Interviewer: An arginine on a helix of photosystem II protein PsbQ, from Nostoc, meets two loops of this antibody Fv.

The target is: MKSIFIGYLLALTLLTACSKAAPDRLTEELQTVKSWTATSKMVADAWVRGAVPKVYAKQTLNKAQQEFQTETDNIAQIESSTAIPQSYKLALLGHIKRLAKITEQMSTAVEQENYSVVSQRLGDLSQEGQTLDSQLPQQNKP

The starting design is: VH: QVQLVQSGAEVKKPGASVKVSCKAFGYTFTSYYIHWVRQAPGQGLEWVGWIDPFLDETNYAQKFQGRVTMTRDTSISTAYMELSRLRSDDTAVYYCARHPLFLPAFDIWGQGTMVTVSS VL: DIQMTQSPSSVSASVGDRVTIACRASESILTTLNWYQQRPGKAPQLLIYAANKLASGVPSRFSGSGSGTDFTLTINSLQPEDFATYYCQQSVSFLTTFGGGTKLEIK

Co-folded model of the target and the binder:
Amino acid sequence: MKSIFIGYLLALTLLTACSKAAPDRLTEELQTVKSWTATSKMVADAWVRGAVPKVYAKQTLNKAQQEFQTETDNIAQIESSTAIPQSYKLALLGHIKRLAKITEQMSTAVEQENYSVVSQRLGDLSQEGQTLDSQLPQQNKP
Amino acid sequence: QVQLVQSGAEVKKPGASVKVSCKAFGYTFTSYYIHWVRQAPGQGLEWVGWIDPFLDETNYAQKFQGRVTMTRDTSISTAYMELSRLRSDDTAVYYCARHPLFLPAFDIWGQGTMVTVSS
Amino acid sequence: DIQMTQSPSSVSASVGDRVTIACRASESILTTLNWYQQRPGKAPQLLIYAANKLASGVPSRFSGSGSGTDFTLTINSLQPEDFATYYCQQSVSFLTTFGGGTKLEIK
Repeated sequence: MKSIFIGYLLALTLLTACSKAAPDRLTEELQTVKSWTATSKMVADAWVRGAVPKVYAKQTLNKAQQEFQTETDNIAQIESSTAIPQSYKLALLGHIKRLAKITEQMSTAVEQENYSVVSQRLGDLSQEGQTLDSQLPQQNKP
Repeated sequence: QVQLVQSGAEVKKPGASVKVSCKAFGYTFTSYYIHWVRQAPGQGLEWVGWIDPFLDETNYAQKFQGRVTMTRDTSISTAYMELSRLRSDDTAVYYCARHPLFLPAFDIWGQGTMVTVSS
Repeated sequence: DIQMTQSPSSVSASVGDRVTIACRASESILTTLNWYQQRPGKAPQLLIYAANKLASGVPSRFSGSGSGTDFTLTINSLQPEDFATYYCQQSVSFLTTFGGGTKLEIK
């Protein structure tokens, strides 16, 4: 029963992913990137203020770094087209790789209790996140 | 105010190396790619390679693989291109150029550095 | 590698003339085509990006058109400062290539 149910859920997930148009799929992946960027900013800022424990902040930043790497792979698989030119996709991947590196550096700095490096990386994270937010016009349209 | 300023002209002998610098002013150096392009006297533009100053990742034109190294020092907002085993056909003006991530074009260019290779 | 072919290699024209410069890619580059102007002794300057979009400060007498493999730069009503060399560039994958250039000379 559980094995059959799990197989059915995996099949549905695969069918849904295969049927999505490339612009819609890209928008969903970028929303995931936006969500993890916001989470990384909030947890690092909370740690600097003493509002969350070191282990929680480090683990959350490690997870964010892993999710950014996953999003790099997912977005690379989306086909280029007139709507998603290859140069645009490569620019997005460049920003997401930068986010992954920033969160990795922040996680290391949290472990070392290096508050000045975490604060500096928060600035870098905000700058990269703002640039990426400008690339979500279909989801942010009022 | 946004500009790229390159090091001065160089005269080198065949077999030597040259290192050209490119200092960024008026913008966040690590937020843009830097490309290197050369132009032999009376000739067109030839792409050499690029560097991401934030990630320290590089990619070189195949013609230059094994002879070119692109580096940077983020503390002084400076990119470098080093070309080794120079030969006379490396005589050219070498430009650095800025590449905004979401504008696939070179919007700001350095003034160029003349490298002359002669025996 | 994507090869870019410009034609003509040079053109003579008078102030006030209309000039058209062609650029052809060896495979489709969609609209990832830029144009640069290089005045004698100077660095290149961005003129047009994304095939048809004018860079900041570029006069409206310049225009670009095309997609896929065939692209055109048009200069209406030439001015004295327009006598320069023009380069097209494909930027599909950051592994970019330039056309051979078109020298625009005063007649």

Numbering sequentially along each chain, how do they meet?

Designer: That is target Arg98, which forms a salt bridge with VH Asp52 and a hydrogen bond with the VH Thr30 backbone. CDR-H3 and CDR-L3 cover the helical stretch before it. All structures and binding effects here are computed rather than measured, and may be mistaken.

Interviewer: What does VH L55I do in CDR-H2?

Designer: It is predicted to weaken binding greatly. Leu55 lies against target Lys97, Arg98 and Lys101, whose long side chains offer nonpolar surface. With isoleucine, the complex has no reliable arrangement, so the contacts cannot say why.

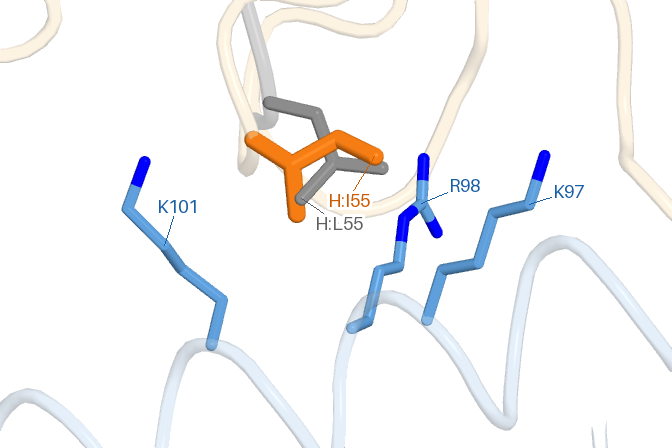
VH L55I, with the old side chain gray, the new one orange, and target Lys97, Arg98 and Lys101 blue. Throughout, dashed lines are the polar contacts of just the one model drawn; a bond that most other predictions lack is treated as absent in the text.

Interviewer: And next door, VH F54E?

Designer: A large predicted loss. Phe54 rests on target Arg98, Lys101 and Ile102, while the glutamate variant cannot be placed with confidence. Despite the positive charges nearby, this spot probably needs a broad nonpolar surface.

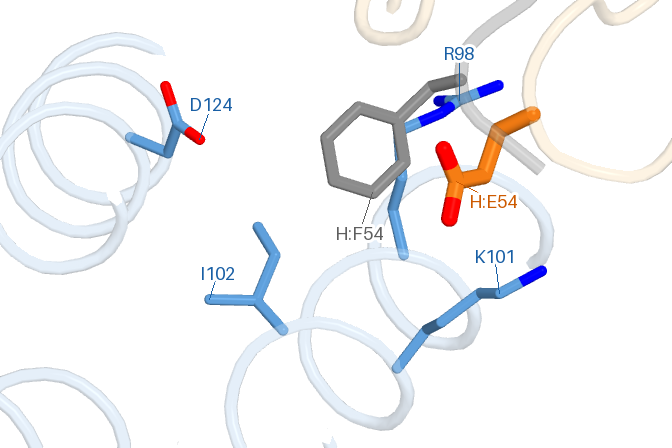
VH F54E beside target Arg98, Lys101, Ile102 and Asp124.

Interviewer: What about VH F102S in CDR-H3?

Designer: Predicted affinity is far lower. Phe102 nestles among target Tyr88, Ala91, Leu92, His95, Thr131 and Gln135. Serine leaves the binding mode uncertain, presumably because it fills little of that space.

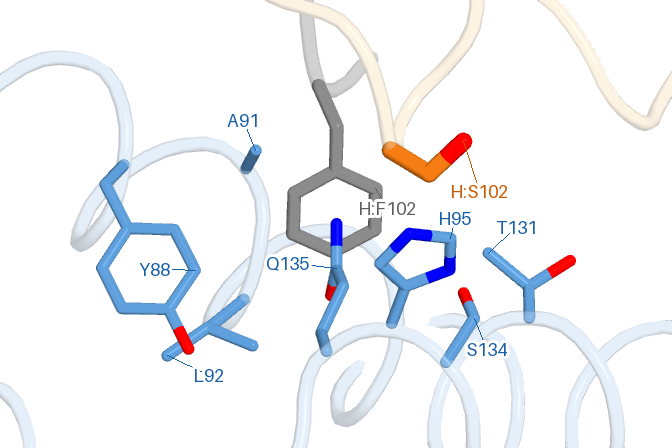
VH F102S with target residues including Tyr88, Leu92 and His95.

Interviewer: How does VH E57S fare in CDR-H2?

Designer: It is predicted to boost binding, and this variant becomes the working design. Glu57 only grazes target Lys97, and serine makes no lasting contact, so the contacts do not explain the gain.

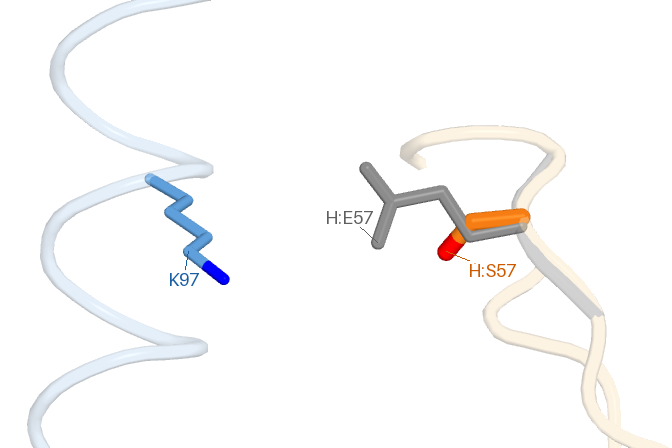
VH E57S near target Lys97.

Interviewer: With that serine in place, what does VH L55I do?

Designer: It underperforms badly in silico. Leucine's packing against target Lys97, Arg98 and Lys101 again gives way to an ill-defined complex. Isoleucine branches closer to the backbone, which this version of the antibody may accommodate poorly.

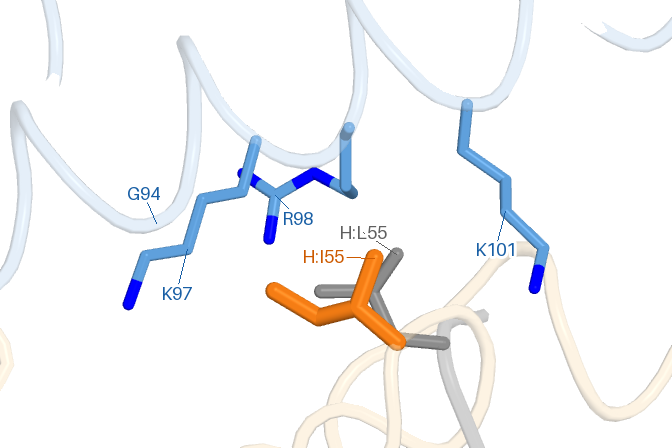
VH L55I beside target Gly94, Lys97, Arg98 and Lys101.

Interviewer: And VH F102N?

Designer: It is predicted to diminish binding sharply. The ring's contacts around target Tyr88, Leu92 and His95 have no dependable replacement. Asparagine is larger than serine, but probably still too small and polar here.

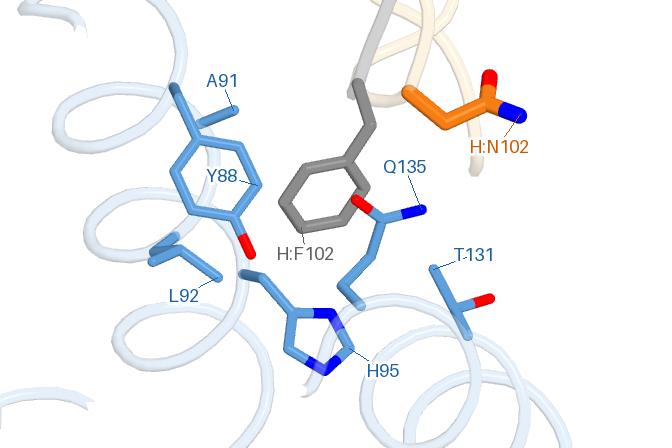
VH F102N laid onto the earlier design's pose, near target Tyr88, Leu92 and His95.

Interviewer: What happens with VL S93E in CDR-L3?

Designer: Predicted affinity is much lower. Ser93 just brushes target Leu90, and the variant has no convincing placement. A longer, charged side chain might disturb the loop, where neighboring VL Val92 makes a backbone hydrogen bond with target Ser87.

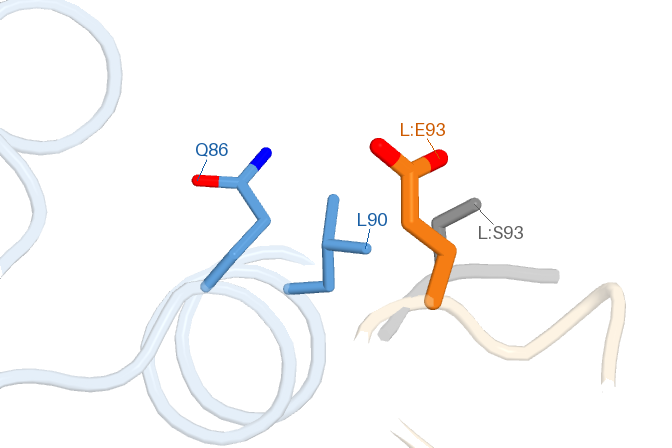
VL S93E near target Gln86 and Leu90.

Interviewer: What about VH S31F together with VL S91R?

Designer: The pair brings a large predicted loss. VH Ser31, in CDR-H1, lightly touches target Arg98 and Gln127, while VL Ser91, in CDR-L3, skims target Ser87. The new contacts are uncertain. Crowding is plausible, but either mutation could be responsible.

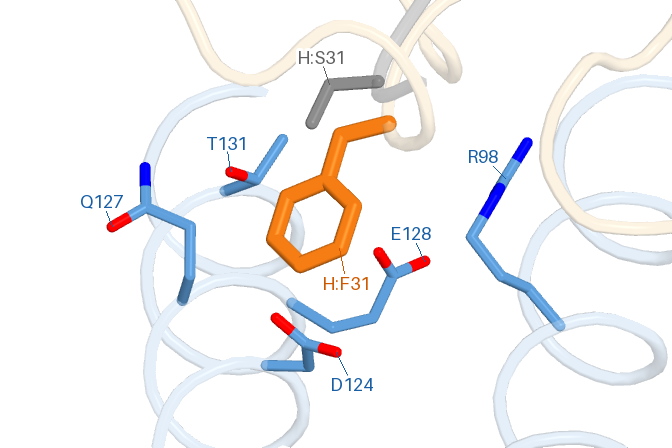
VH S31F with target residues including Arg98 and Gln127.

Interviewer: And VH S31G with VH P53T?

Designer: This variant underperforms in silico. Glycine keeps a faint contact with target Arg98 but loses the one with Gln127. In CDR-H2, threonine just reaches Arg98, where proline had no steady contact. Both mutations could loosen their loops, and their effects cannot be separated.

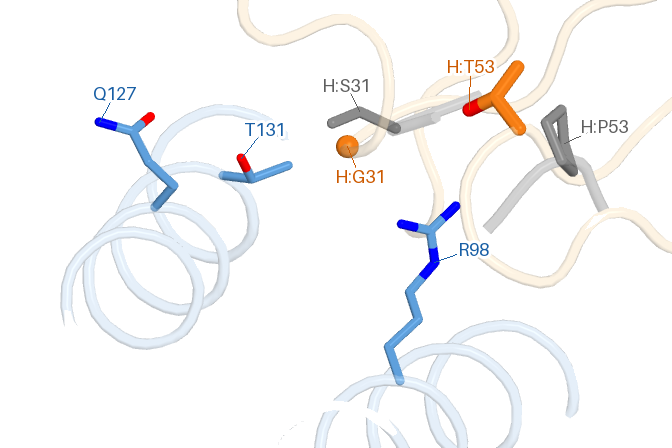
VH S31G and P53T near target Arg98, Gln127 and Thr131.

Interviewer: What comes of VH S57E plus VL T96A?

Designer: A predicted gain, and both enter the working design. The restored glutamate brushes target Lys97, which serine did not. VL position 96, in CDR-L3, has no stable target contact before or after. This variant differs from the start only by VL T96A, which suggests that alanine helps indirectly, perhaps through loop shape.

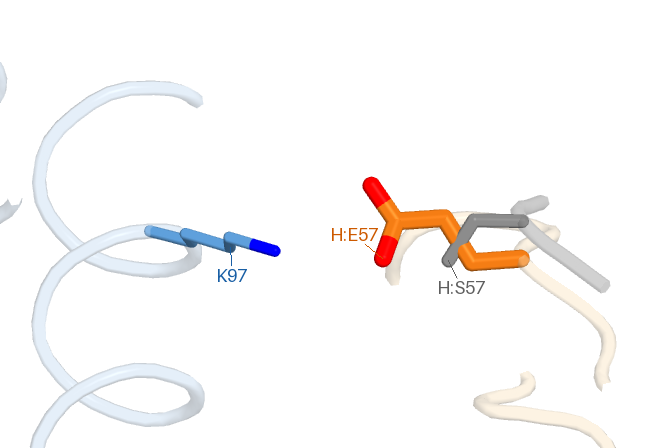
VH S57E near target Lys97.

Interviewer: In that same VL loop, what about F94L?

Designer: It is predicted to weaken binding substantially. Phe94 covers target Ser87, Leu90 and Ala91, whereas leucine hardly reaches Leu90. Being hydrophobic seems insufficient without the ring's breadth.

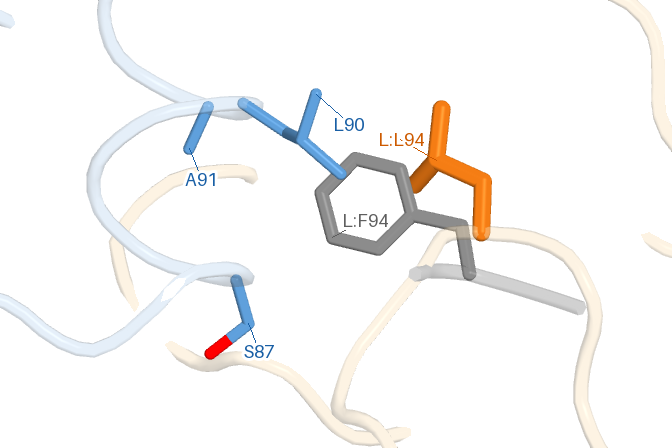
VL F94L beside target Ser87, Leu90 and Ala91.

Interviewer: How does VH P104Y do in CDR-H3?

Designer: Its predicted affinity is far lower. Pro104 sits against target Ser87, and no trustworthy arrangement emerges with tyrosine. The loop may need proline's compactness, its rigidity, or both.

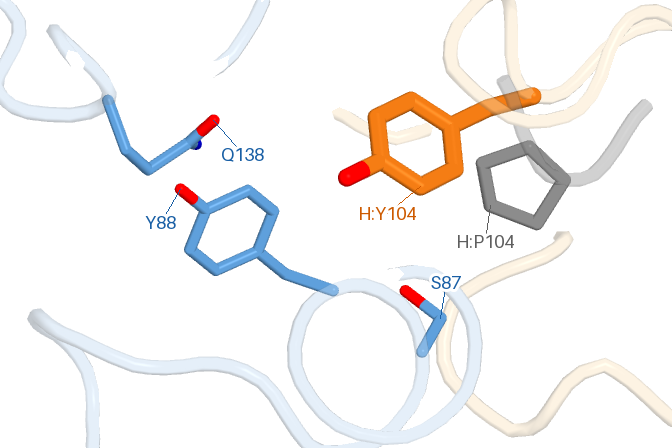
VH P104Y near target Ser87, Tyr88 and Gln138.

Interviewer: And VH L101H with VL K53T?

Designer: Together they are predicted to diminish binding greatly. In CDR-H3, leucine leans on target His95; histidine instead lies against target Arg98 and hydrogen bonds to it, while the VH Thr30 backbone loses its bond to that arginine. A new bond can thus come at another's expense. VL position 53, in CDR-L2, makes no steady target contact either way, but may share responsibility.

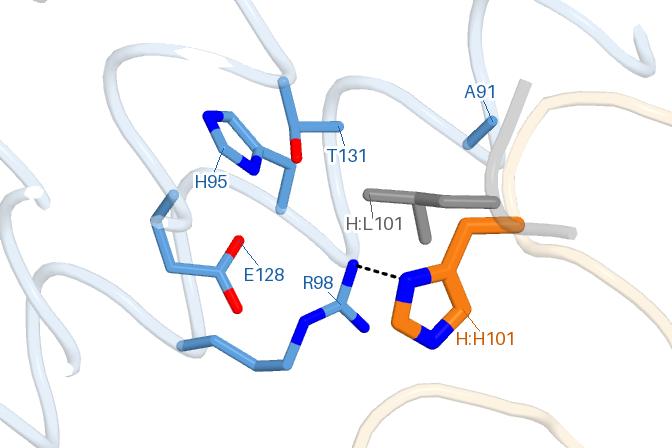
VH L101H with target residues including Ala91, His95 and Arg98.

Interviewer: What about VH F102I with VL F94N?

Designer: That is a large predicted loss. Both rings flanking target Ala91 are gone, one from beside Tyr88 and His95, the other from Ser87 and Leu90, and the binding geometry becomes unclear. This fits the earlier variants at both positions, though each mutation's share is unknown.

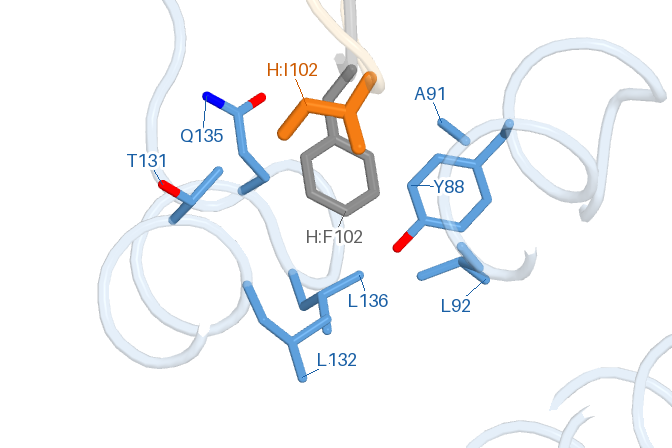
VH F102I laid onto the earlier design's pose, near target Tyr88, Ala91 and Leu92.

Interviewer: What does VH L55I do in the current working design?

Designer: Here it is predicted to strengthen binding, and it is kept. Isoleucine meets target Lys97, Arg98 and Lys101 just as leucine does, so the contacts offer no explanation. Only VL T96A separates this variant from the first L55I variant, suggesting that the effect depends on the surrounding sequence, though variability in the predictions could contribute.

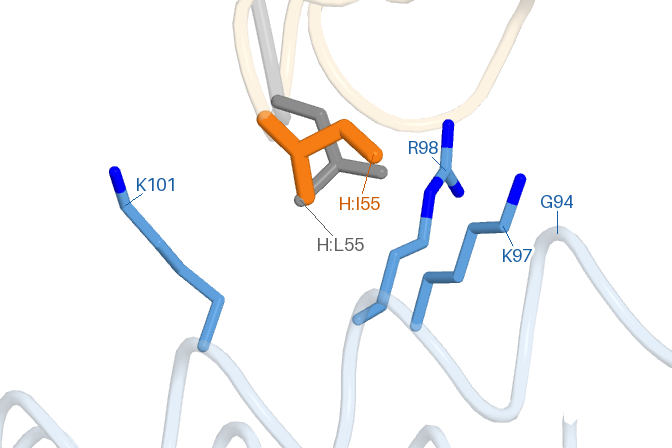
VH L55I with target Gly94, Lys97, Arg98 and Lys101.

Interviewer: And VH Y32Q in CDR-H1?

Designer: It underperforms in silico by a wide margin. Tyrosine and glutamine both make only glancing contact with target Arg98, leaving the loss unexplained. The ring might support the antibody's own loops.

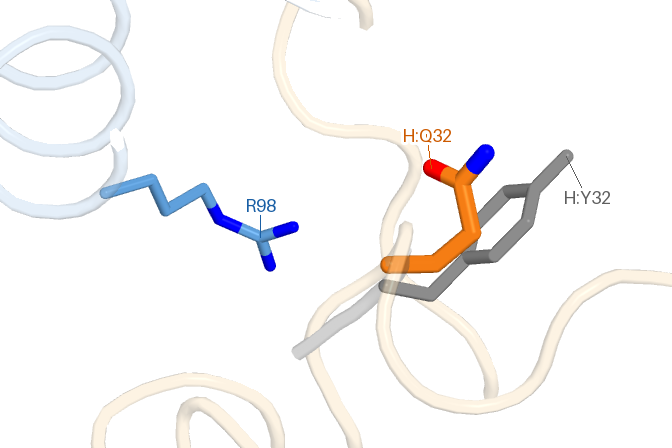
VH Y32Q near target Arg98.

Interviewer: Which design is best overall?

Designer: The one carrying VH L55I and VL T96A, with VH Glu57 as at the start. Its predicted affinity is far higher than the starting design's, and its interface is modelled with confidence.

Its sequence is: VH: QVQLVQSGAEVKKPGASVKVSCKAFGYTFTSYYIHWVRQAPGQGLEWVGWIDPFIDETNYAQKFQGRVTMTRDTSISTAYMELSRLRSDDTAVYYCARHPLFLPAFDIWGQGTMVTVSS VL: DIQMTQSPSSVSASVGDRVTIACRASESILTTLNWYQQRPGKAPQLLIYAANKLASGVPSRFSGSGSGTDFTLTINSLQPEDFATYYCQQSVSFLATFGGGTKLEIK

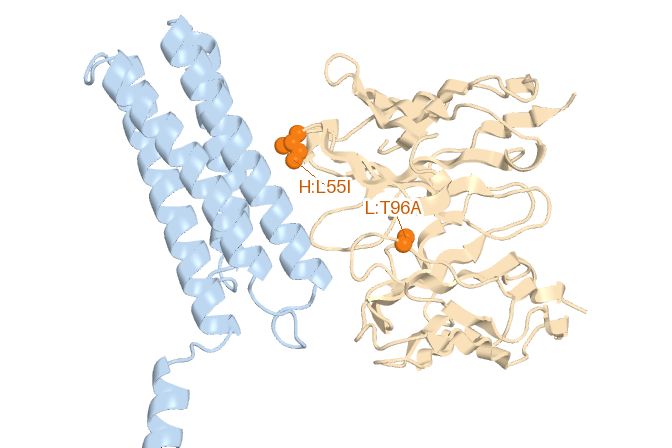
The whole final complex, with the target pale blue, the binder pale orange, and side chains that differ from the start as orange spheres.

Interviewer: So what does this target want from a binder?

Designer: The predictions favor polar partners around target Arg98: a salt bridge from VH Asp52 and backbone hydrogen bonds from VH Thr30 and Ser31. VH Phe54 and Ile55 add nonpolar packing along that basic patch, although isoleucine is favored only in the variant with VL Ala96. VH Glu57 forms a salt bridge with target Lys97 in the final model, but serine does better there in the starting background.

Toward target Ala91, the predictions favor aromatic rings at VH 102 and VL 94, supported by VH Leu101, compact VH Pro104 and the VL Val92 backbone bond to target Ser87. They argue against trading the three phenylalanines or VH Tyr32 for smaller side chains, and against adding bulk or charge at lightly touching serines such as VL Ser93.